# Sequence variants of a nanobody against a bacterial cytotoxin

Cytotoxin target sequence: MNFLETPRFKRAYKSLPEEAKERVKTSLRMLAVNPKHPSLHVKKIKGARDIWEARAGLDYRVTFQIVRDYFILRNVGHHDPTLRNP

Starting nanobody (VHH) sequence: EVQLVESGGGLVQPGGSLRLSCAASGFSLSESDMGWFRQAPGQEREFVAWIFAVLDLTYYSDSAKGRFTISRDNAKNTVYLQMNSLKPEDTGVYFCAKFEVGSSLPKIFGSWGQGTQVTVSS

A model of the two together, with the target as the first chain:
Amino acid sequence: MNFLETPRFKRAYKSLPEEAKERVKTSLRMLAVNPKHPSLHVKKIKGARDIWEARAGLDYRVTFQIVRDYFILRNVGHHDPTLRNP
Amino acid sequence: EVQLVESGGGLVQPGGSLRLSCAASGFSLSESDMGWFRQAPGQEREFVAWIFAVLDLTYYSDSAKGRFTISRDNAKNTVYLQMNSLKPEDTGVYFCAKFEVGSSLPKIFGSWGQGTQVTVSS
Repeated sequence: MNFLETPRFKRAYKSLPEEAKERVKTSLRMLAVNPKHPSLHVKKIKGARDIWEARAGLDYRVTFQIVRDYFILRNVGHHDPTLRNP
Repeated sequence: EVQLVESGGGLVQPGGSLRLSCAASGFSLSESDMGWFRQAPGQEREFVAWIFAVLDLTYYSDSAKGRFTISRDNAKNTVYLQMNSLKPEDTGVYFCAKFEVGSSLPKIFGSWGQGTQVTVSS
């Protein structure tokens, strides 16, 4: 399973603190190998068509869509702002 | 204009090594996600390796893990695929690819090179 980065995801990722970047990378490595890993808490976001979230540490979330064999990375950041604009 | 030119293919014996190059022009490699795909005769193109610009991660197919390494040289605007422990099953045309995703609607745009032939046989 491969990732594709949207321009929005790239901007959001670049603005993260370095510690958060490492947590996000760790979670994305795990997502690529096993999307069902319990620490990721992968689930669909209610009210958003075919957008999923995964946990990247306690306070951070990554949002993505699944298109064919790709996870299209949409947004990353703190829980509430990220899920308000997934 | 986006251009991708692969080179470094050839004929090699099983267990041998090759290093493929993908020279990019018309865009900056440092901000682009790039990958290698391959196609054997009569088969669909299959994923081999991927390198992210921003995440600074690499990913490999199961068949490539442990044998192949994707890397890039931003100064030369070139992506590489180092292939070790080659097997006859690795025979095919190897393509460099650049994929982009639209910001408004998720739409995938792909740019491909012409390919370079890799043949692994006794």

The site combined a strand surface, including target N2 to E5, Y70 and I72, with a helical surface bearing target F9, Y13, L28 and several basic residues. The binder's CDR3 lay mainly against the strands, while CDR2 spanned both surfaces.

All structures and outcomes were computed, with each mutation's effect inferred from a predicted interface rather than measured. Each step was compared with the reference, the best design up to that point.

## CDR3 and the strand surface

With V101→K in step 1, the binder's predicted hold on the target loosened greatly. Binder V101 had rested against target L4, T6 and I72, and the variant could not be placed reliably. A long, charged side chain probably suited this largely nonpolar patch poorly.

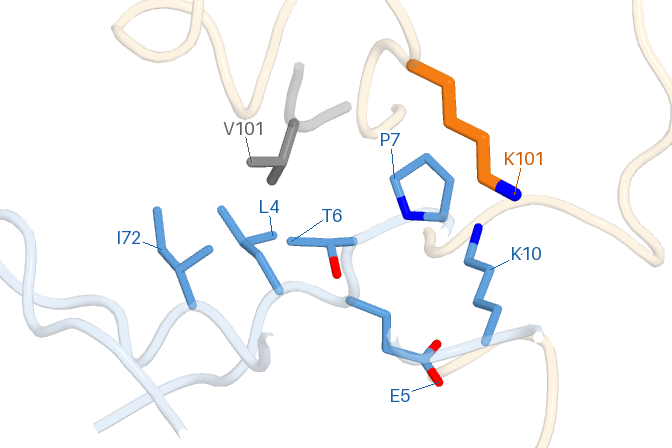
V101→K overlaid on the reference pose near target L4, T6 and I72, with the old side chain in gray, the new one in orange and target residues in blue. Dashes in these pictures mark polar contacts in a single prediction; the text counts only contacts that most of the models share.

## CDR2 and the helical surface

For V54→D in step 2, the model expected binding to fall sharply. Binder V54 had lain against target K10, Y13 and K14. Although aspartate might have paired with either lysine, no dependable complex emerged, suggesting that nonpolar contact mattered more here than complementary charge.

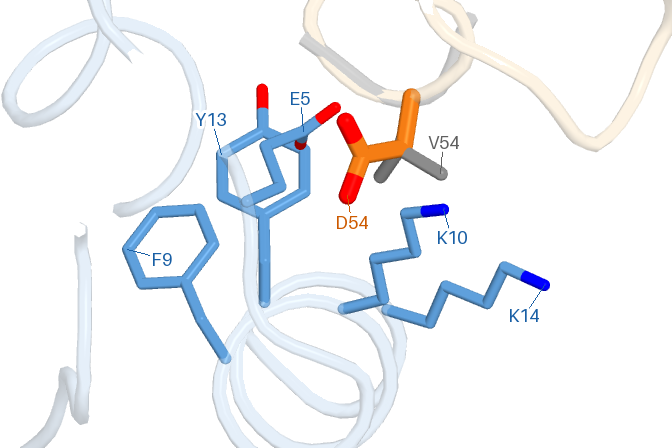
V54→D overlaid on the reference pose near target K10, Y13 and K14.

The prediction for L55→H in step 3 was, in short, far worse. Binder L55 had contacted target E5 and the hydrophobic cluster of F9, Y13 and L28. The variant had no well-defined binding mode, possibly because a polar, rigid imidazole matched that cluster poorly.

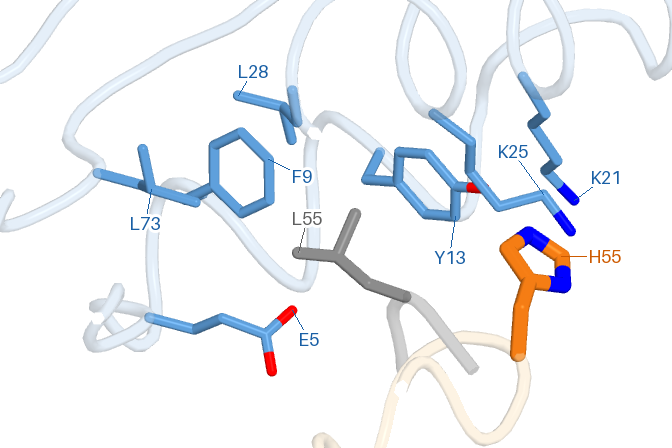
L55→H overlaid on the reference pose near target E5, F9, Y13 and L28.

Due to L55→N in step 4, the modelled interaction was severely undermined, and the binder's position was again uncertain. Asparagine is close to leucine in size, so the likely cost was placing a polar amide against target F9, Y13 and L28.

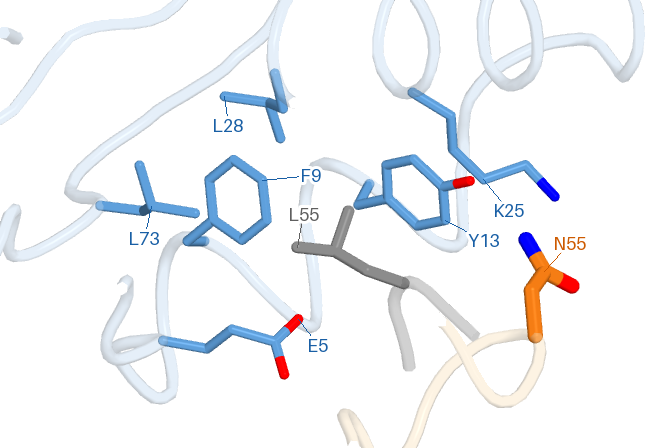
L55→N overlaid on the reference pose near target F9, Y13 and L28.

Step 5 combined L55→Y with L57→V and amounted to a large predicted loss for binding. It put a bulkier residue at the hydrophobic cluster and shortened the side chain that had met target K25 and R29. No reliable complex resulted, and the two effects could not be separated.

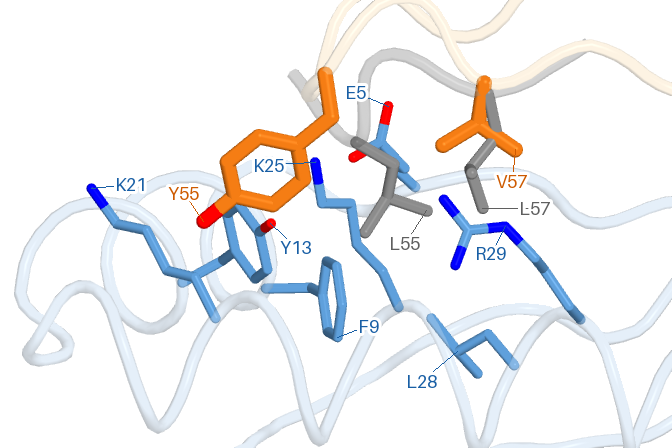
L55→Y and L57→V overlaid on the reference pose near target F9, Y13, K25, L28 and R29.

Predicted affinity following L55→V and Y59→F in step 6 turned out higher. Binder V55 kept the leucine's four partners and added a hydrogen bond from its backbone to target E5. Binder F59, lacking the tyrosine hydroxyl, retained target F3 and also reached R29 and A32.

Further hydrogen bonds joined binder D33 and W50 to the target backbone at E5 and F3, respectively, and the backbone of binder A53 to target E5. The smaller side chains may have let the binder settle against the strand, although neither mutation could be credited alone. This variant replaced the starting design as the reference.

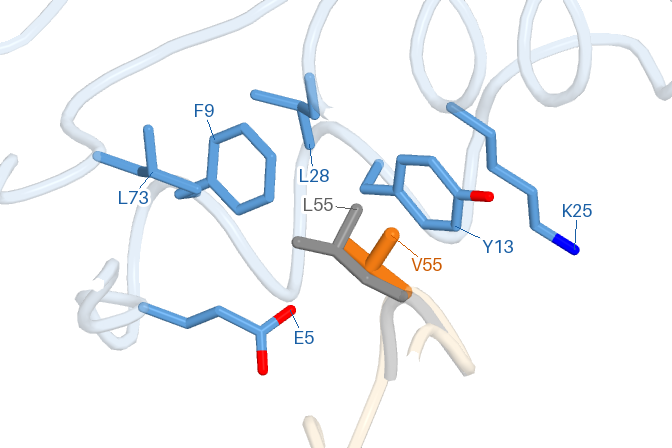
L55→V beside target E5, F9, Y13 and L28.

With L57→D in step 7, the modelled grip on the target weakened greatly. Binder L57 had lain along target K25 and R29, and the variant lacked a trustworthy placement. The leucine probably covered the aliphatic stems of these basic residues, which a short carboxylate could not do.

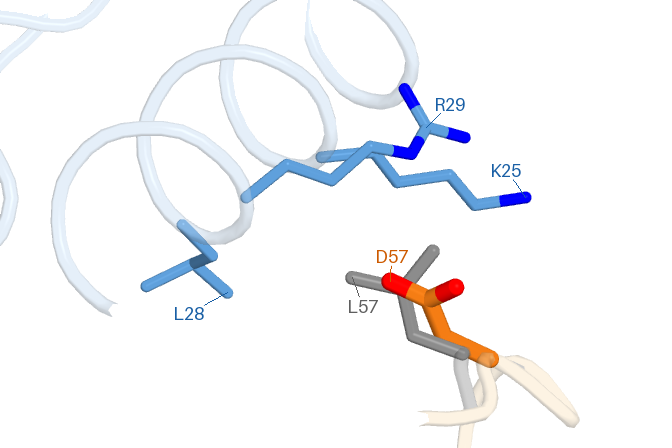
L57→D overlaid on the reference pose near target K25, L28 and R29.

## CDR1 and CDR2 around target E5

For D33→A in step 8, the model expected binding to rise substantially. Binder D33 had formed a hydrogen bond to the backbone of target E5, but had also brought two negative charges together. Alanine only grazed target F3, L4 and E5. Binder W50 gained packing against target N2, F3 and Y70, while binder V101 lost target L4. Relief of charge repulsion and better seating of the tryptophan plausibly outweighed the lost bond, and the variant became the reference.

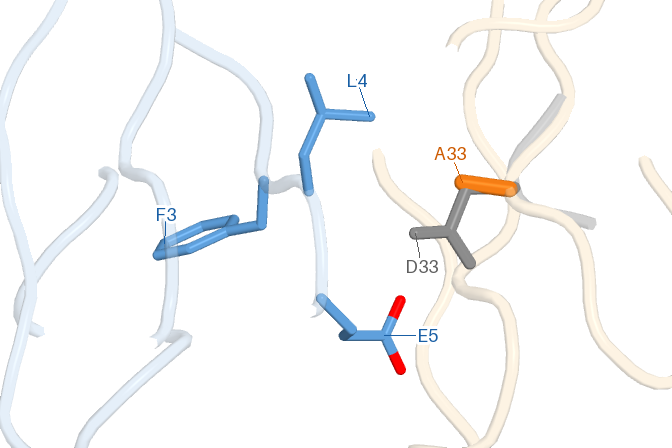
D33→A beside target F3, L4 and E5.

In a word, the computed result of V55→Y in step 9 was worse. Tyrosine still met target F9, Y13 and L28 and formed a hydrogen bond to E5, but the bond from the binder backbone at this position disappeared. Binder W50 lost packing with target F3 and Y70, and binder F52 with target L28. Despite some new contacts elsewhere, the larger ring appeared to unsettle its neighbours.

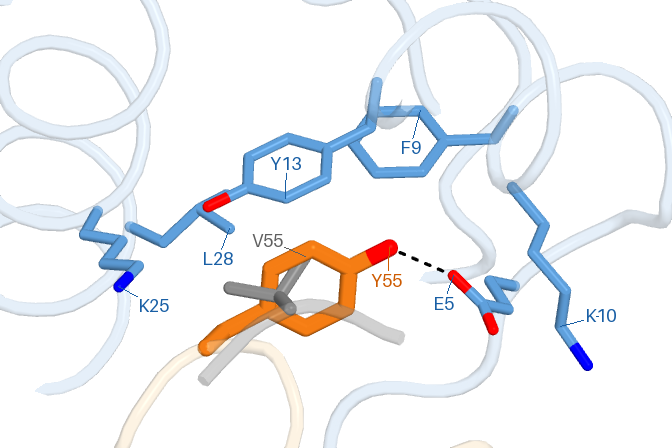
V55→Y beside target E5, F9, Y13 and L28.

Owing to V54→Q in step 10, the predicted interaction was weakened. Glutamine preserved the backbone hydrogen bond to target E5 and the contacts with K10 and K14, but no longer touched Y13. The salt bridge from binder E31 to target K14 was also lost. As with aspartate, the result pointed to a preference for a compact nonpolar residue.

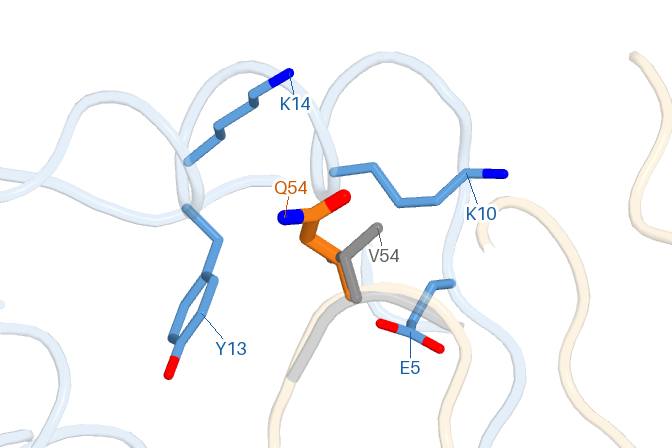
V54→Q beside target E5, K10, Y13 and K14.

Step 11 paired A33→L with V55→Y and registered as a major loss for predicted binding, with no credible docking geometry. V55→Y alone had been less damaging, so the leucine probably added to the penalty by crowding the space beside target F3, L4 and E5.

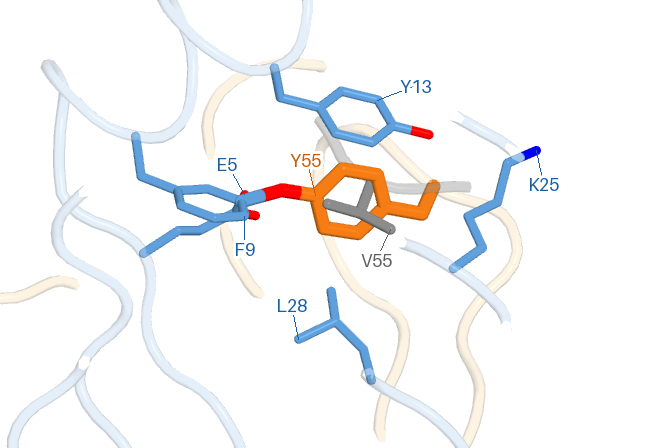
V55→Y in the double mutant, beside target E5, F9, Y13 and L28.

## The N-terminal strand and neighbouring helices

Computed affinity following W50→M in step 12 was far lower. Binder W50 had contacted target N2, F3, L4 and Y70 and formed a hydrogen bond to the F3 backbone, whereas methionine reached only N2. The salt bridge from binder D56 to target K25 also disappeared. Methionine has neither the broad face nor the NH donor of an indole, which likely explained the decline.

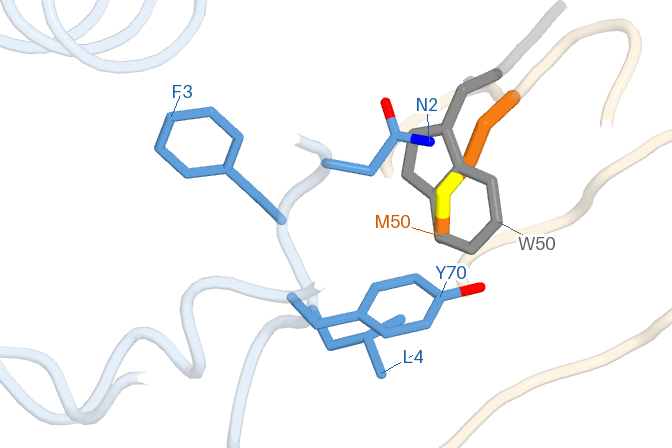
W50→M beside target N2, F3, L4 and Y70.

With V55→W in step 13, the binder's predicted hold slackened drastically. Tryptophan lay against target Y13 and K25, giving up F9 and L28, and binder positions 54 and 55 both lost their backbone hydrogen bonds to target E5. The indole seemed too large for the space that valine had occupied.

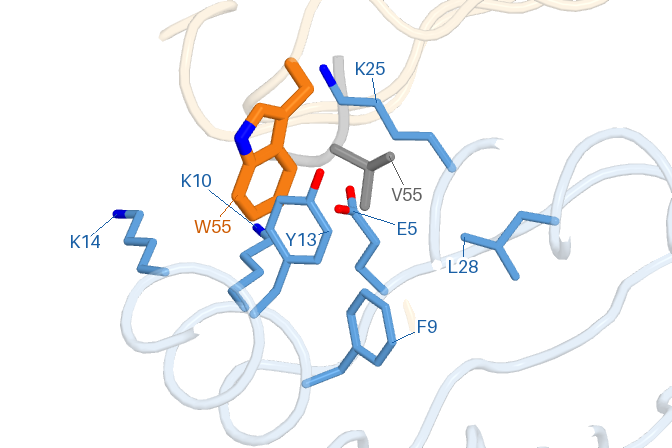
V55→W beside target E5, F9, Y13, K25 and L28.

For A33→K in step 14, binding was expected to fall. Lysine made more contacts than alanine, forming hydrogen bonds to target N2 and the F3 backbone and leaning on L4. However, binder W50 lost its own bond to that backbone and its contact with target L4. The lysine apparently competed with the tryptophan, and it formed no salt bridge with target E5.

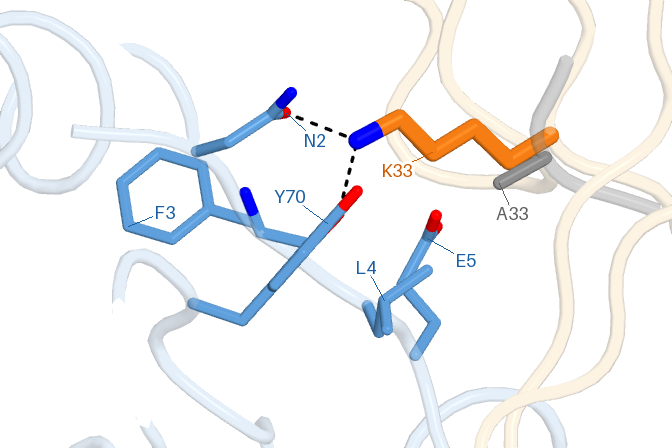
A33→K beside target N2, F3, L4 and E5.

## Target K25, R29 and the strand surface

Step 15 applied L57→D to the reference now carrying A33, and the predicted outcome was, put simply, worse. Aspartate formed a salt bridge with target R29 but gave up the leucine's packing against K25, L28 and R29. Binder D56 also lost its salt bridge with target K25. One ion pair thus replaced another, apparently leaving the lost nonpolar contact uncompensated.

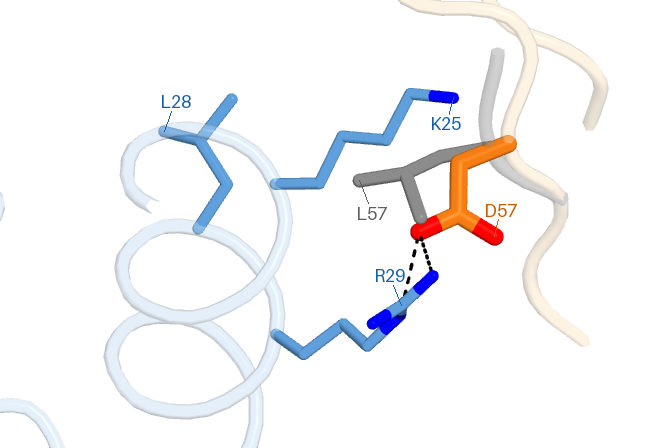
L57→D beside target K25, L28 and R29.

Together, D56→T and F99→D in step 16 represented a large loss for modelled binding. At binder position 56, a salt bridge with target K25 became a hydrogen bond. At binder position 99, aspartate kept target L4 but lost Y70. Binder W50 also lost packing with target F3 and Y70, and binder V101 with target I72. Either the missing charge pair or the missing aromatic ring could have contributed.

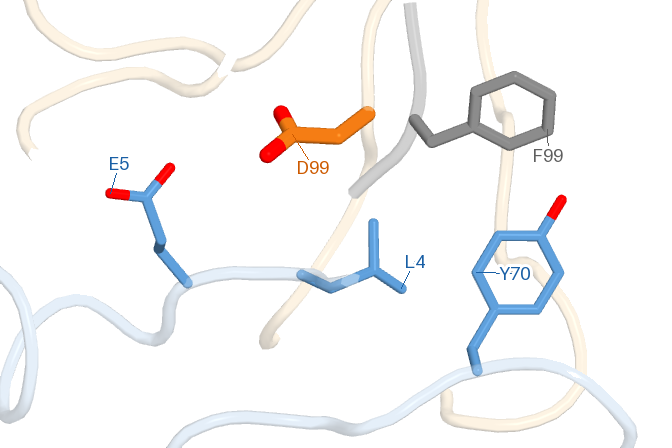
F99→D beside target L4, E5 and Y70.

Predicted affinity following F52→M in step 17 turned out far higher, and the variant became the reference. Methionine kept the phenylalanine's contacts with target F3 and E5 but not L28, and binder F59 no longer reached target R29. A flexible side chain may have fitted with less strain, but the contacts did not explain the gain.

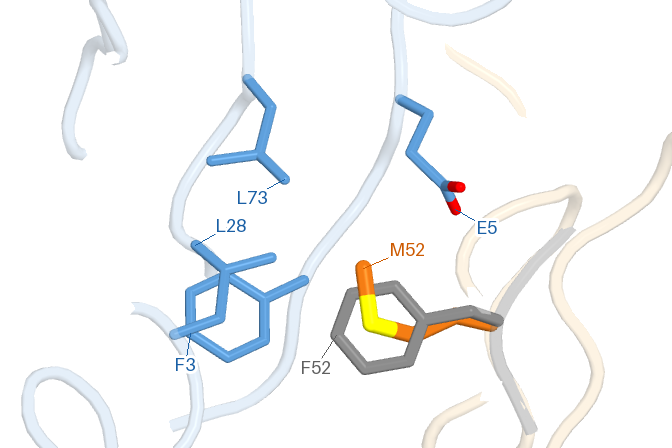
F52→M beside target F3, E5, L28 and L73.

## The interface as a whole

The best design carried D33→A, F52→M, L55→V and Y59→F. It was predicted to bind far better than the starting nanobody, and its interface was modelled with confidence.

Final sequence: EVQLVESGGGLVQPGGSLRLSCAASGFSLSESAMGWFRQAPGQEREFVAWIMAVVDLTFYSDSAKGRFTISRDNAKNTVYLQMNSLKPEDTGVYFCAKFEVGSSLPKIFGSWGQGTQVTVSS

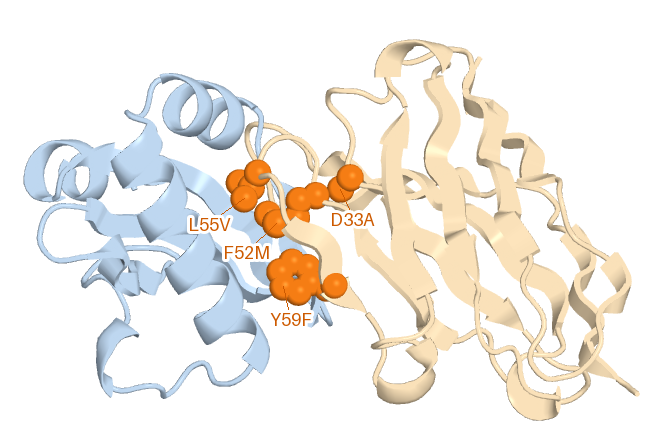
The final complex, with the target in pale blue, the binder in pale orange and side chains that differ from the start as orange spheres.

CDR2 carried much of the modelled interface. Binder W50 covered the target's N-terminal strand, and the backbone of binder residues 53 to 55 formed hydrogen bonds to target E5. Binder E31 and D56 paired with target K14 and K25, respectively, while binder F99, V101, P106 and I108 covered the surface around target V67, Y70 and I72. Of these six binder residues, only V101 was varied alone.

On the binder, the predictions favored tryptophan at 50, methionine over phenylalanine at 52, and a small, uncharged residue at 33. They also favored compact nonpolar side chains at 54, 55 and 101 and leucine at 57, with phenylalanine at 59 supported only alongside V55. They disfavored charge or bulk at 33, polar or aromatic residues at 55, lysine at 101, and polar replacements at 54 or 57, even where a nearby target lysine or arginine offered an opposite charge.